# Side-chain changes in a minibinder against glycine cleavage system protein R

The target was the bacterial glycine cleavage system protein R, possibly a single domain of it. Its site brought together a loop leading into a strand, a second loop with its adjoining helix, and the end of the chain.

Target sequence: MRQLIVNAIGPDRPGIVGEFTGHLHAGGANVLDSRMVNLRGQFAIIVLFEAGDEAAARLQHSLPALAKEMGLTLTITETEPHPRPLQGIPFKLKTYSMDQPGIIHQVSDVLRARGVNIEELAARQESAPFMGTPLFLMEMKVTVPTGIPIRELRSELQSLCDSLNCDIDFEPA

Starting minibinder, 73 residues: SRNFSERAQAAIDFVKAVGEQLDDEEFLDFLERQSQRVLDEHGVDNPEEYEAVREVLREEYDETEERIRRAAQ

In silico complex, binder last:
């Protein structure tokens, strides 16, 4: 069994997920994990799938052709077929603030300095019709290596968020 | 002492390291939410060994729960 990562981006439309994933299924792929978003009318998807050697080879040839037909930009990368063990403790990090530049970057930099990997990130601006200023919401799934003083990391994140007038939740997942 | 494969022992060692890093209540939550993932990702495939490791993790859970209970008295 081979494991591959395929990603695709392009103009969104109804049925696009079904068409893309239907091709994977018909080609003999088993989807192991996926993320998909629509951002301002752009469809973006990333899929980890596994397939036998022949199916994987056929999909590597057929997926670029499918992408061309669908108007998508696509790449395919092969990856290791066995799971990696957890490298640390999963945490969920959430921030809530009035919209301001640099929150994602500054939080990410604190995490990087401690060797904390960001596994998933979602952020959005939300309307606050009676407040005048939009809210900025961010969620991360992160992996905190064993041996890092969690109390110090939490203190550093809290100090940063205090300086930004930003609320933070940082809890094991 | 139990004779675990390298993969199974690595899973156990990882869990014990987590328990040293989290407080007891956080560790109980970790064991409840992440034990399956730990076993699966460490590749503990033999069913008998898988169950034996689960029992070790159950012992960690029970010991931690007892510590919490005693501290509340």

All structures were computed, and every change in binding described here was predicted rather than measured. Each step altered the best design so far, called the template, and was compared with it.

## The helices along the Leu86 loop

A first look at Arg37Val/His42Asn suggested that it hurt predicted binding. In the binder's second helix, Arg37 had rested against target Leu86 and His42 against target Pro85. The variant had no reliable pose, but both replacements were smaller and may have fallen short of the loop. The template was kept.

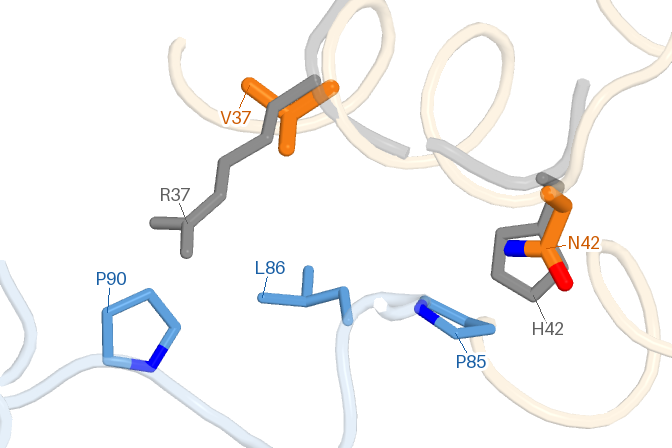
Arg37Val/His42Asn near target Pro85, Leu86 and Pro90, with old side chains in gray, new ones in orange and target residues in blue. Throughout, dashed lines are the polar contacts of just the one model drawn; the discussion ignores those that don't recur across predictions.

Phe14Asp/Gln21Lys/Arg33Lys/Asp40Asn amounted to a large downgrade in predicted binding. In the first helix, binder Phe14 had covered target Leu86, Gly88 and Thr146. Binder Gln21 had lain against target Ile89, Thr146 and Ile150, hydrogen-bonding to the backbone of Pro145, Gly147 and Ile148. Binder Arg33 and Asp40 had only grazed the target. Charges at the two well-packed positions were the likelier cause, although the variant could not be placed with confidence.

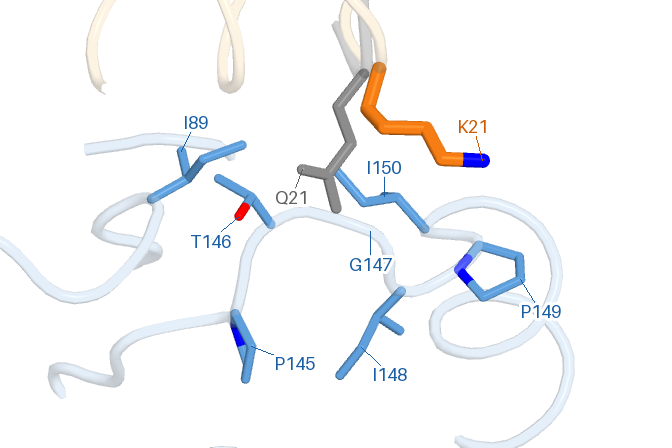
Gln21Lys near target Ile89 and Pro145 to Ile150, with the variant laid onto the earlier design's pose.

For Leu22Phe/Arg37Pro, the prediction was much worse binding. Binder Leu22, in the loop between the first two helices, had touched target Ile89. No dependable complex emerged. Proline lacks a backbone amide hydrogen and may have distorted the second helix, so the step said little about phenylalanine at position 22.

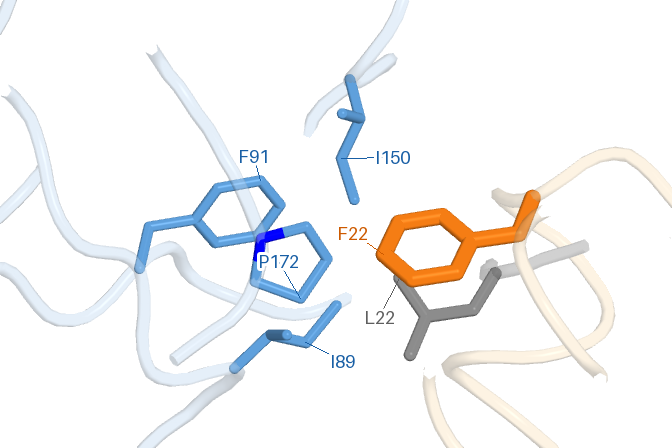
Leu22Phe near target Ile89, Phe91, Ile150 and Pro172.

The binder with His42Tyr/Leu57Phe was expected to bind more tightly than the template. Binder Tyr42 kept the histidine's contact with target Pro85 and added a hydrogen bond to the backbone of Leu86, plausibly through its longer reach. Binder Phe14 also gained contact with target Gln87. Position 57, in the third helix, made no lasting target contact with either side chain, though an effect through the fold could not be excluded. Both changes entered the template.

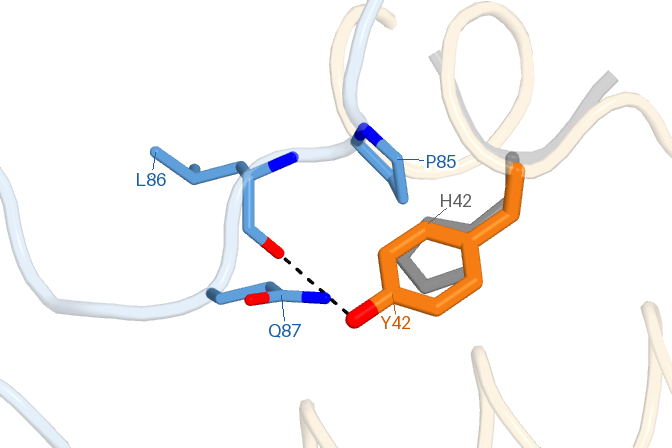
His42Tyr near target Pro85, Leu86 and Gln87.

## The Ile89–Ile150 patch and its flanks

With Gln21Lys alone in place, predicted binding fell sharply. The neutral glutamine had fitted between target Ile89, Thr146 and Ile150, and the lysine variant found no convincing pose. A charge was probably costly to bury among these largely nonpolar neighbours.

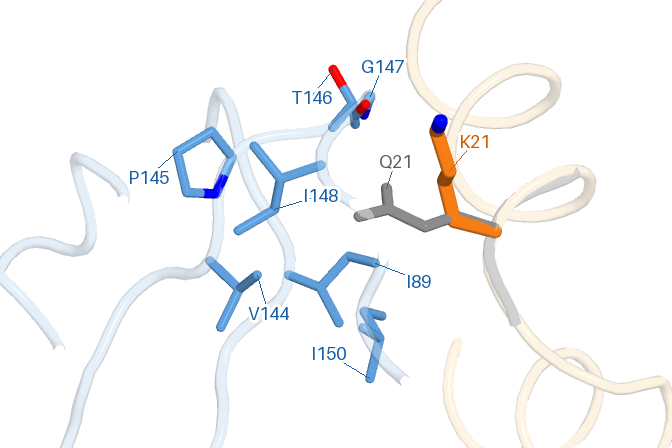
Gln21Lys near target Ile89, Val144 to Ile148 and Ile150, with the variant laid onto the earlier design's pose.

Gln21Met/Glu26Arg appeared to harm predicted binding severely. In this template, binder Glu26 in the second helix formed a salt bridge with target Arg154 and touched Pro172, while lying near the like charge of Glu171. Arginine would have turned that bridge into a repulsion, a plausible explanation that the uncertain pose could not confirm.

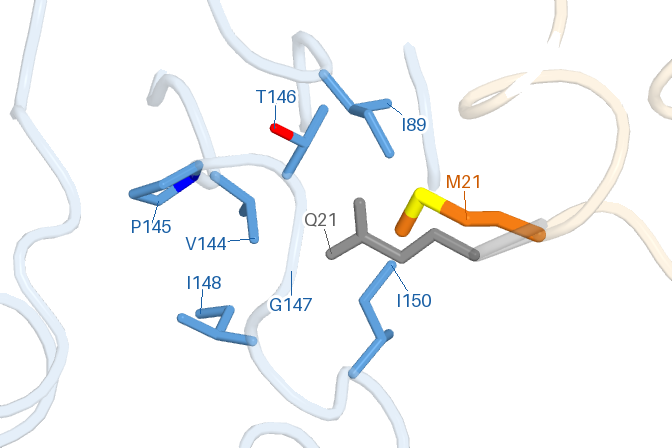
Gln21Met near target Ile89, Val144 to Ile148 and Ile150, with the variant laid onto the earlier design's pose.

Phe14Ile/Gln21Glu/Glu26Val/Phe30Tyr was a major setback for modelled binding and left no trustworthy complex. It removed the binder's ring at position 14, set an acid near backbone carbonyls at 21 and gave up the salt bridge at 26. It also added a hydroxyl to binder Phe30, which had leaned on target Leu86. Any of these could have contributed.

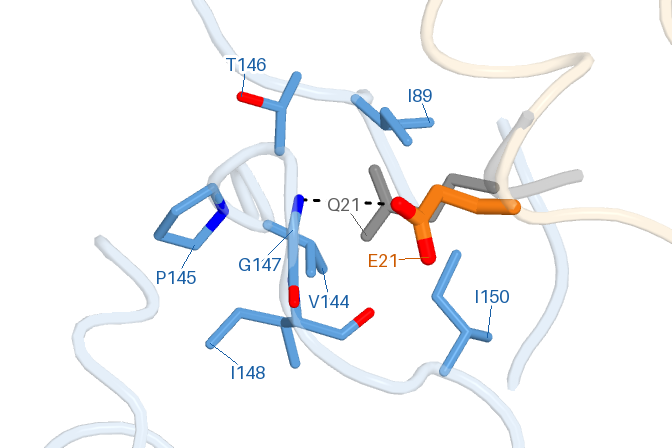
Gln21Glu near target Ile89, Val144 to Ile148 and Ile150.

The verdict on Gln21Tyr/Phe30His was that binding would likely be far weaker. A rigid ring may not have fitted where the binder's flexible glutamine had lain, and histidine offered target Leu86 a more polar partner than phenylalanine. The pose was unresolved, and the two effects could not be separated.

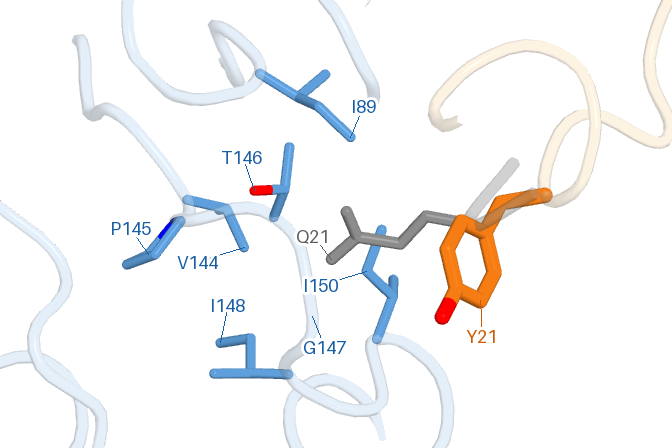
Gln21Tyr near target Ile89, Val144 to Ile148 and Ile150, with the variant laid onto the earlier design's pose.

The variant carrying Gln21Met/Phe30Trp was predicted to hold the target much less tightly than the template. Methionine could not reproduce the glutamine's side-chain hydrogen bonds, and tryptophan brought more bulk to the position beside target Leu86. Without a credible pose, this step alone did not show which mattered.

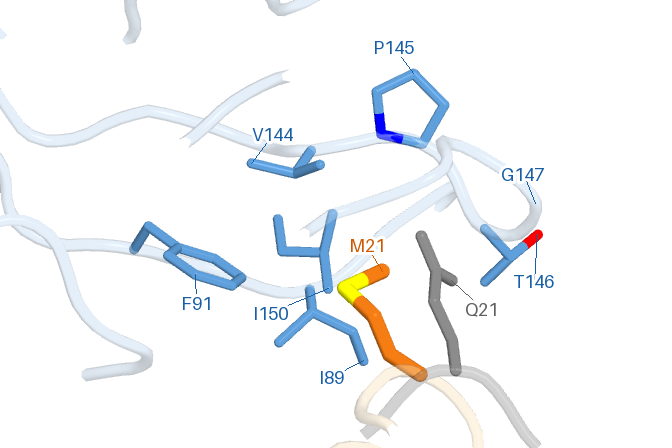
Gln21Met near target Ile89, Phe91, Val144 to Gly147 and Ile150.

After Ala17Arg/Glu26Trp/Phe30Asn/Arg33Lys, computed binding dropped steeply. Binder Ala17 had sat against target Thr146, perhaps leaving little room for arginine, while binder Arg33 had only brushed Pro172 and Ala173. The step also removed the acid facing target Arg154 and the ring on Leu86. The modelled complex was too uncertain to single out a cause.

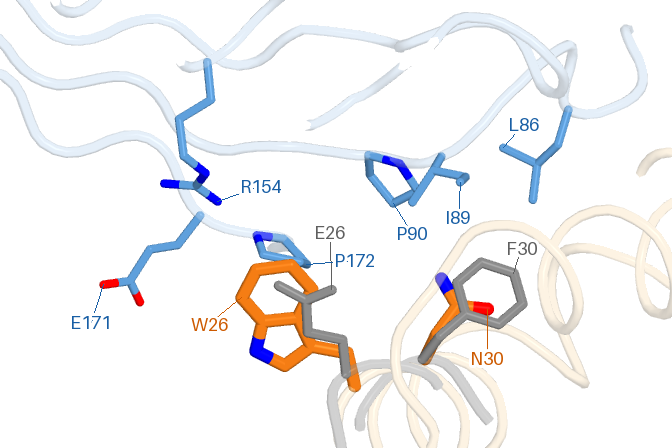
Glu26Trp/Phe30Asn near target Leu86, Ile89, Pro90, Arg154, Glu171 and Pro172.

On its own, Phe30Trp seemed to damage predicted binding badly. The phenylalanine's contact with target Leu86 gave way to no well-defined pose, suggesting that the larger ring did not suit this template's packing. That could have sufficed to explain the result of Gln21Met/Phe30Trp.

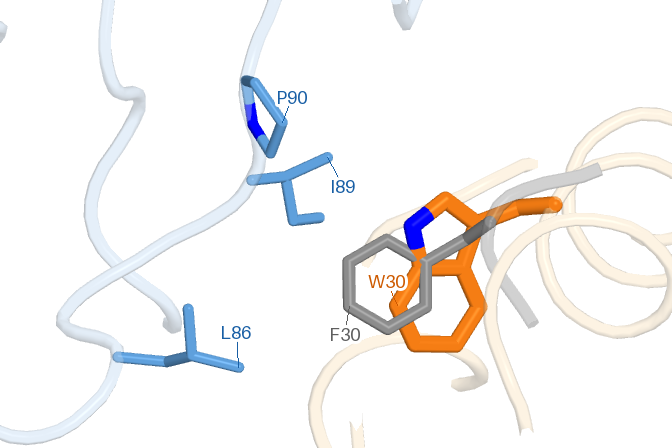
Phe30Trp near target Leu86, Ile89 and Pro90.

Gln21Met alone was roughly neutral for predicted binding. Binder Met21 still lay against target Ile89, Thr146 and Ile150, but the hydrogen bonds to the target backbone were gone. Nonpolar packing apparently compensated for them, which cast suspicion on Glu26Arg in the earlier pairing. The template retained glutamine.

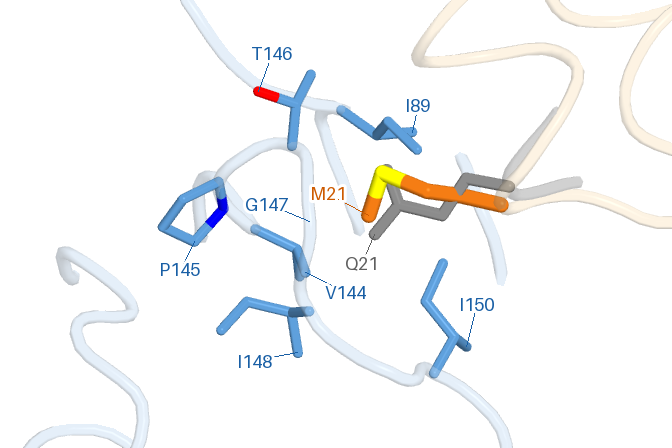
Gln21Met near target Ile89, Val144 to Ile148 and Ile150.

For Phe14Leu/Ala17Asp/Gln21Glu/Arg37Tyr, the forecast was far poorer binding. The step placed acids at binder positions 17 and 21, both of which had touched target Thr146, and replaced two side chains that had rested on Leu86. Burying those acids was a plausible penalty, but no reliable pose was available to test it.

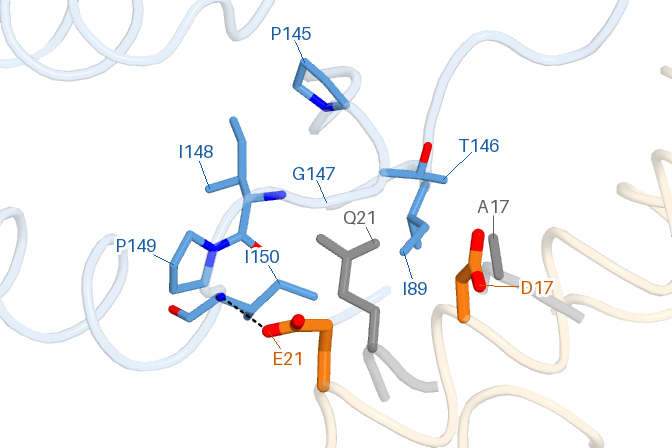
Ala17Asp/Gln21Glu near target Ile89 and Pro145 to Ile150.

The binder with Ala11Val/Gln21Met/Leu22Phe/Phe30Trp was predicted to bind more strongly than the template. Binder Met21 extended its packing to target Val144 and Pro145, and its backbone hydrogen-bonded to that of Ile150. Binder Phe22 reached beyond target Ile89 to Phe91, Ile150 and Pro172, a nonpolar cluster suited to an aromatic ring. Trp30 no longer packed against target Leu86 and only skimmed Ile89, while Val11, previously an alanine without steady contact, grazed Leu86.

Elsewhere, binder Tyr42 gained packing against target Leu86, whereas binder Phe14, Glu26 and Gln34 lost it against Gln87, Pro172 and Pro90, respectively. Since Gln21Met/Phe30Trp had fared badly in the same template, Ala11Val, Leu22Phe or both made the difference, with the contacts pointing towards Phe22. All four changes were carried forward.

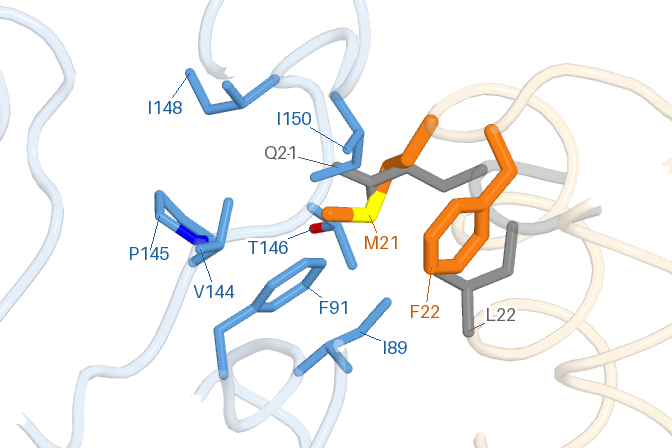
Gln21Met/Leu22Phe near target Ile89, Phe91, Val144 to Thr146, Ile148 and Ile150.

With Val18Ile in place, predicted binding declined. Both side chains, in the binder's first helix, touched target Ile89, so the contacts did not explain the loss. The extra carbon may have crowded its neighbours, and valine was kept.

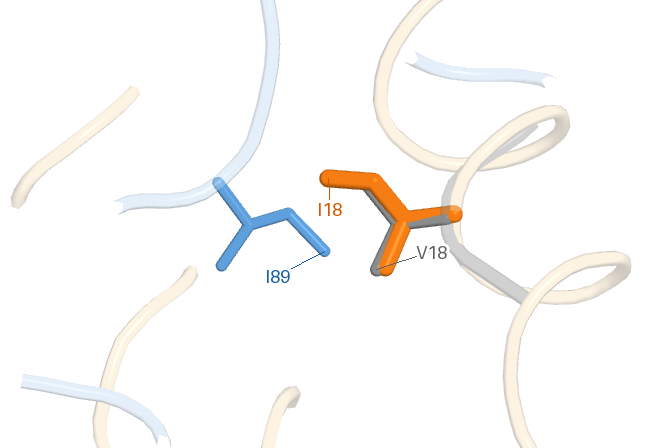
Val18Ile beside target Ile89.

## The Pro172–Ala173 edge

Gln34Phe appeared to help predicted binding. In the binder's second helix, glutamine had made only glancing contact with target Ala173, whereas phenylalanine lay against both Pro172 and Ala173. Aromatic rings pack well on proline, which probably contributed. Binder Phe14 and Trp30 also settled against target Ile89, and binder Arg37 gained a hydrogen bond to the backbone of Ala173. The change was adopted.

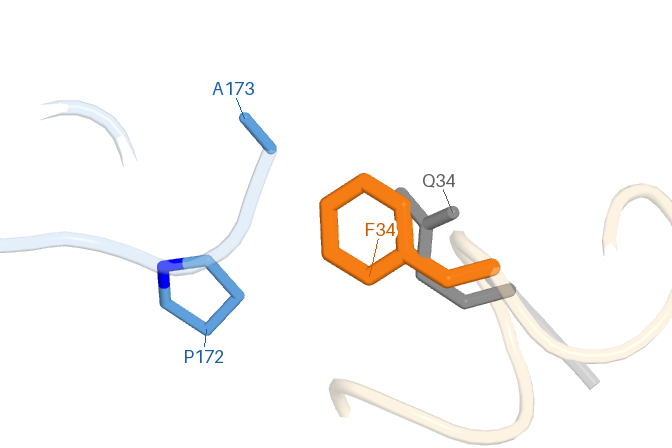
Gln34Phe beside target Pro172 and Ala173.

## The assembled interface

The best design carried Ala11Val/Gln21Met/Leu22Phe/Phe30Trp/Gln34Phe/His42Tyr/Leu57Phe. It was predicted to bind far better than the starting design, with a confidently modelled interface.

Final sequence: SRNFSERAQAVIDFVKAVGEMFDDEEFLDWLERFSQRVLDEYGVDNPEEYEAVREVFREEYDETEERIRRAAQ

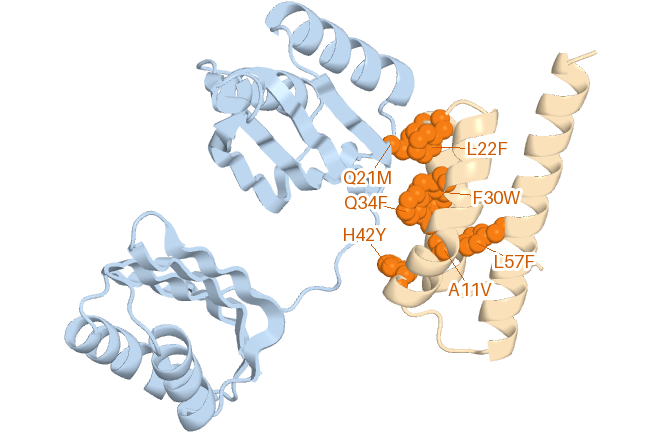
The whole final complex, with the target in pale blue, the binder in pale orange and side chains differing from the start as orange spheres.

The predictions favored a nonpolar core around target Ile89 and Ile150, supplied by binder Phe14, Val18, Met21 and Phe22, with the small Ala17 against target Thr146. Position 21 accepted flexible, uncharged glutamine or methionine. Aromatic rings suited the flanks, with binder Phe34 on target Pro172 and Ala173, and Tyr42 on Leu86. At the rim, binder Asp23 and Glu26 paired with target Arg151 and Arg154, and binder Arg37 bonded to the backbone of Ala173.

The clearest things to avoid were lysine at binder position 21, isoleucine at 18, and tryptophan at 30 without its accompanying changes. The predictions also disfavored acids at 14, 17 or 21, loss of the acid at 26 and proline at 37, although these were seen only in combinations.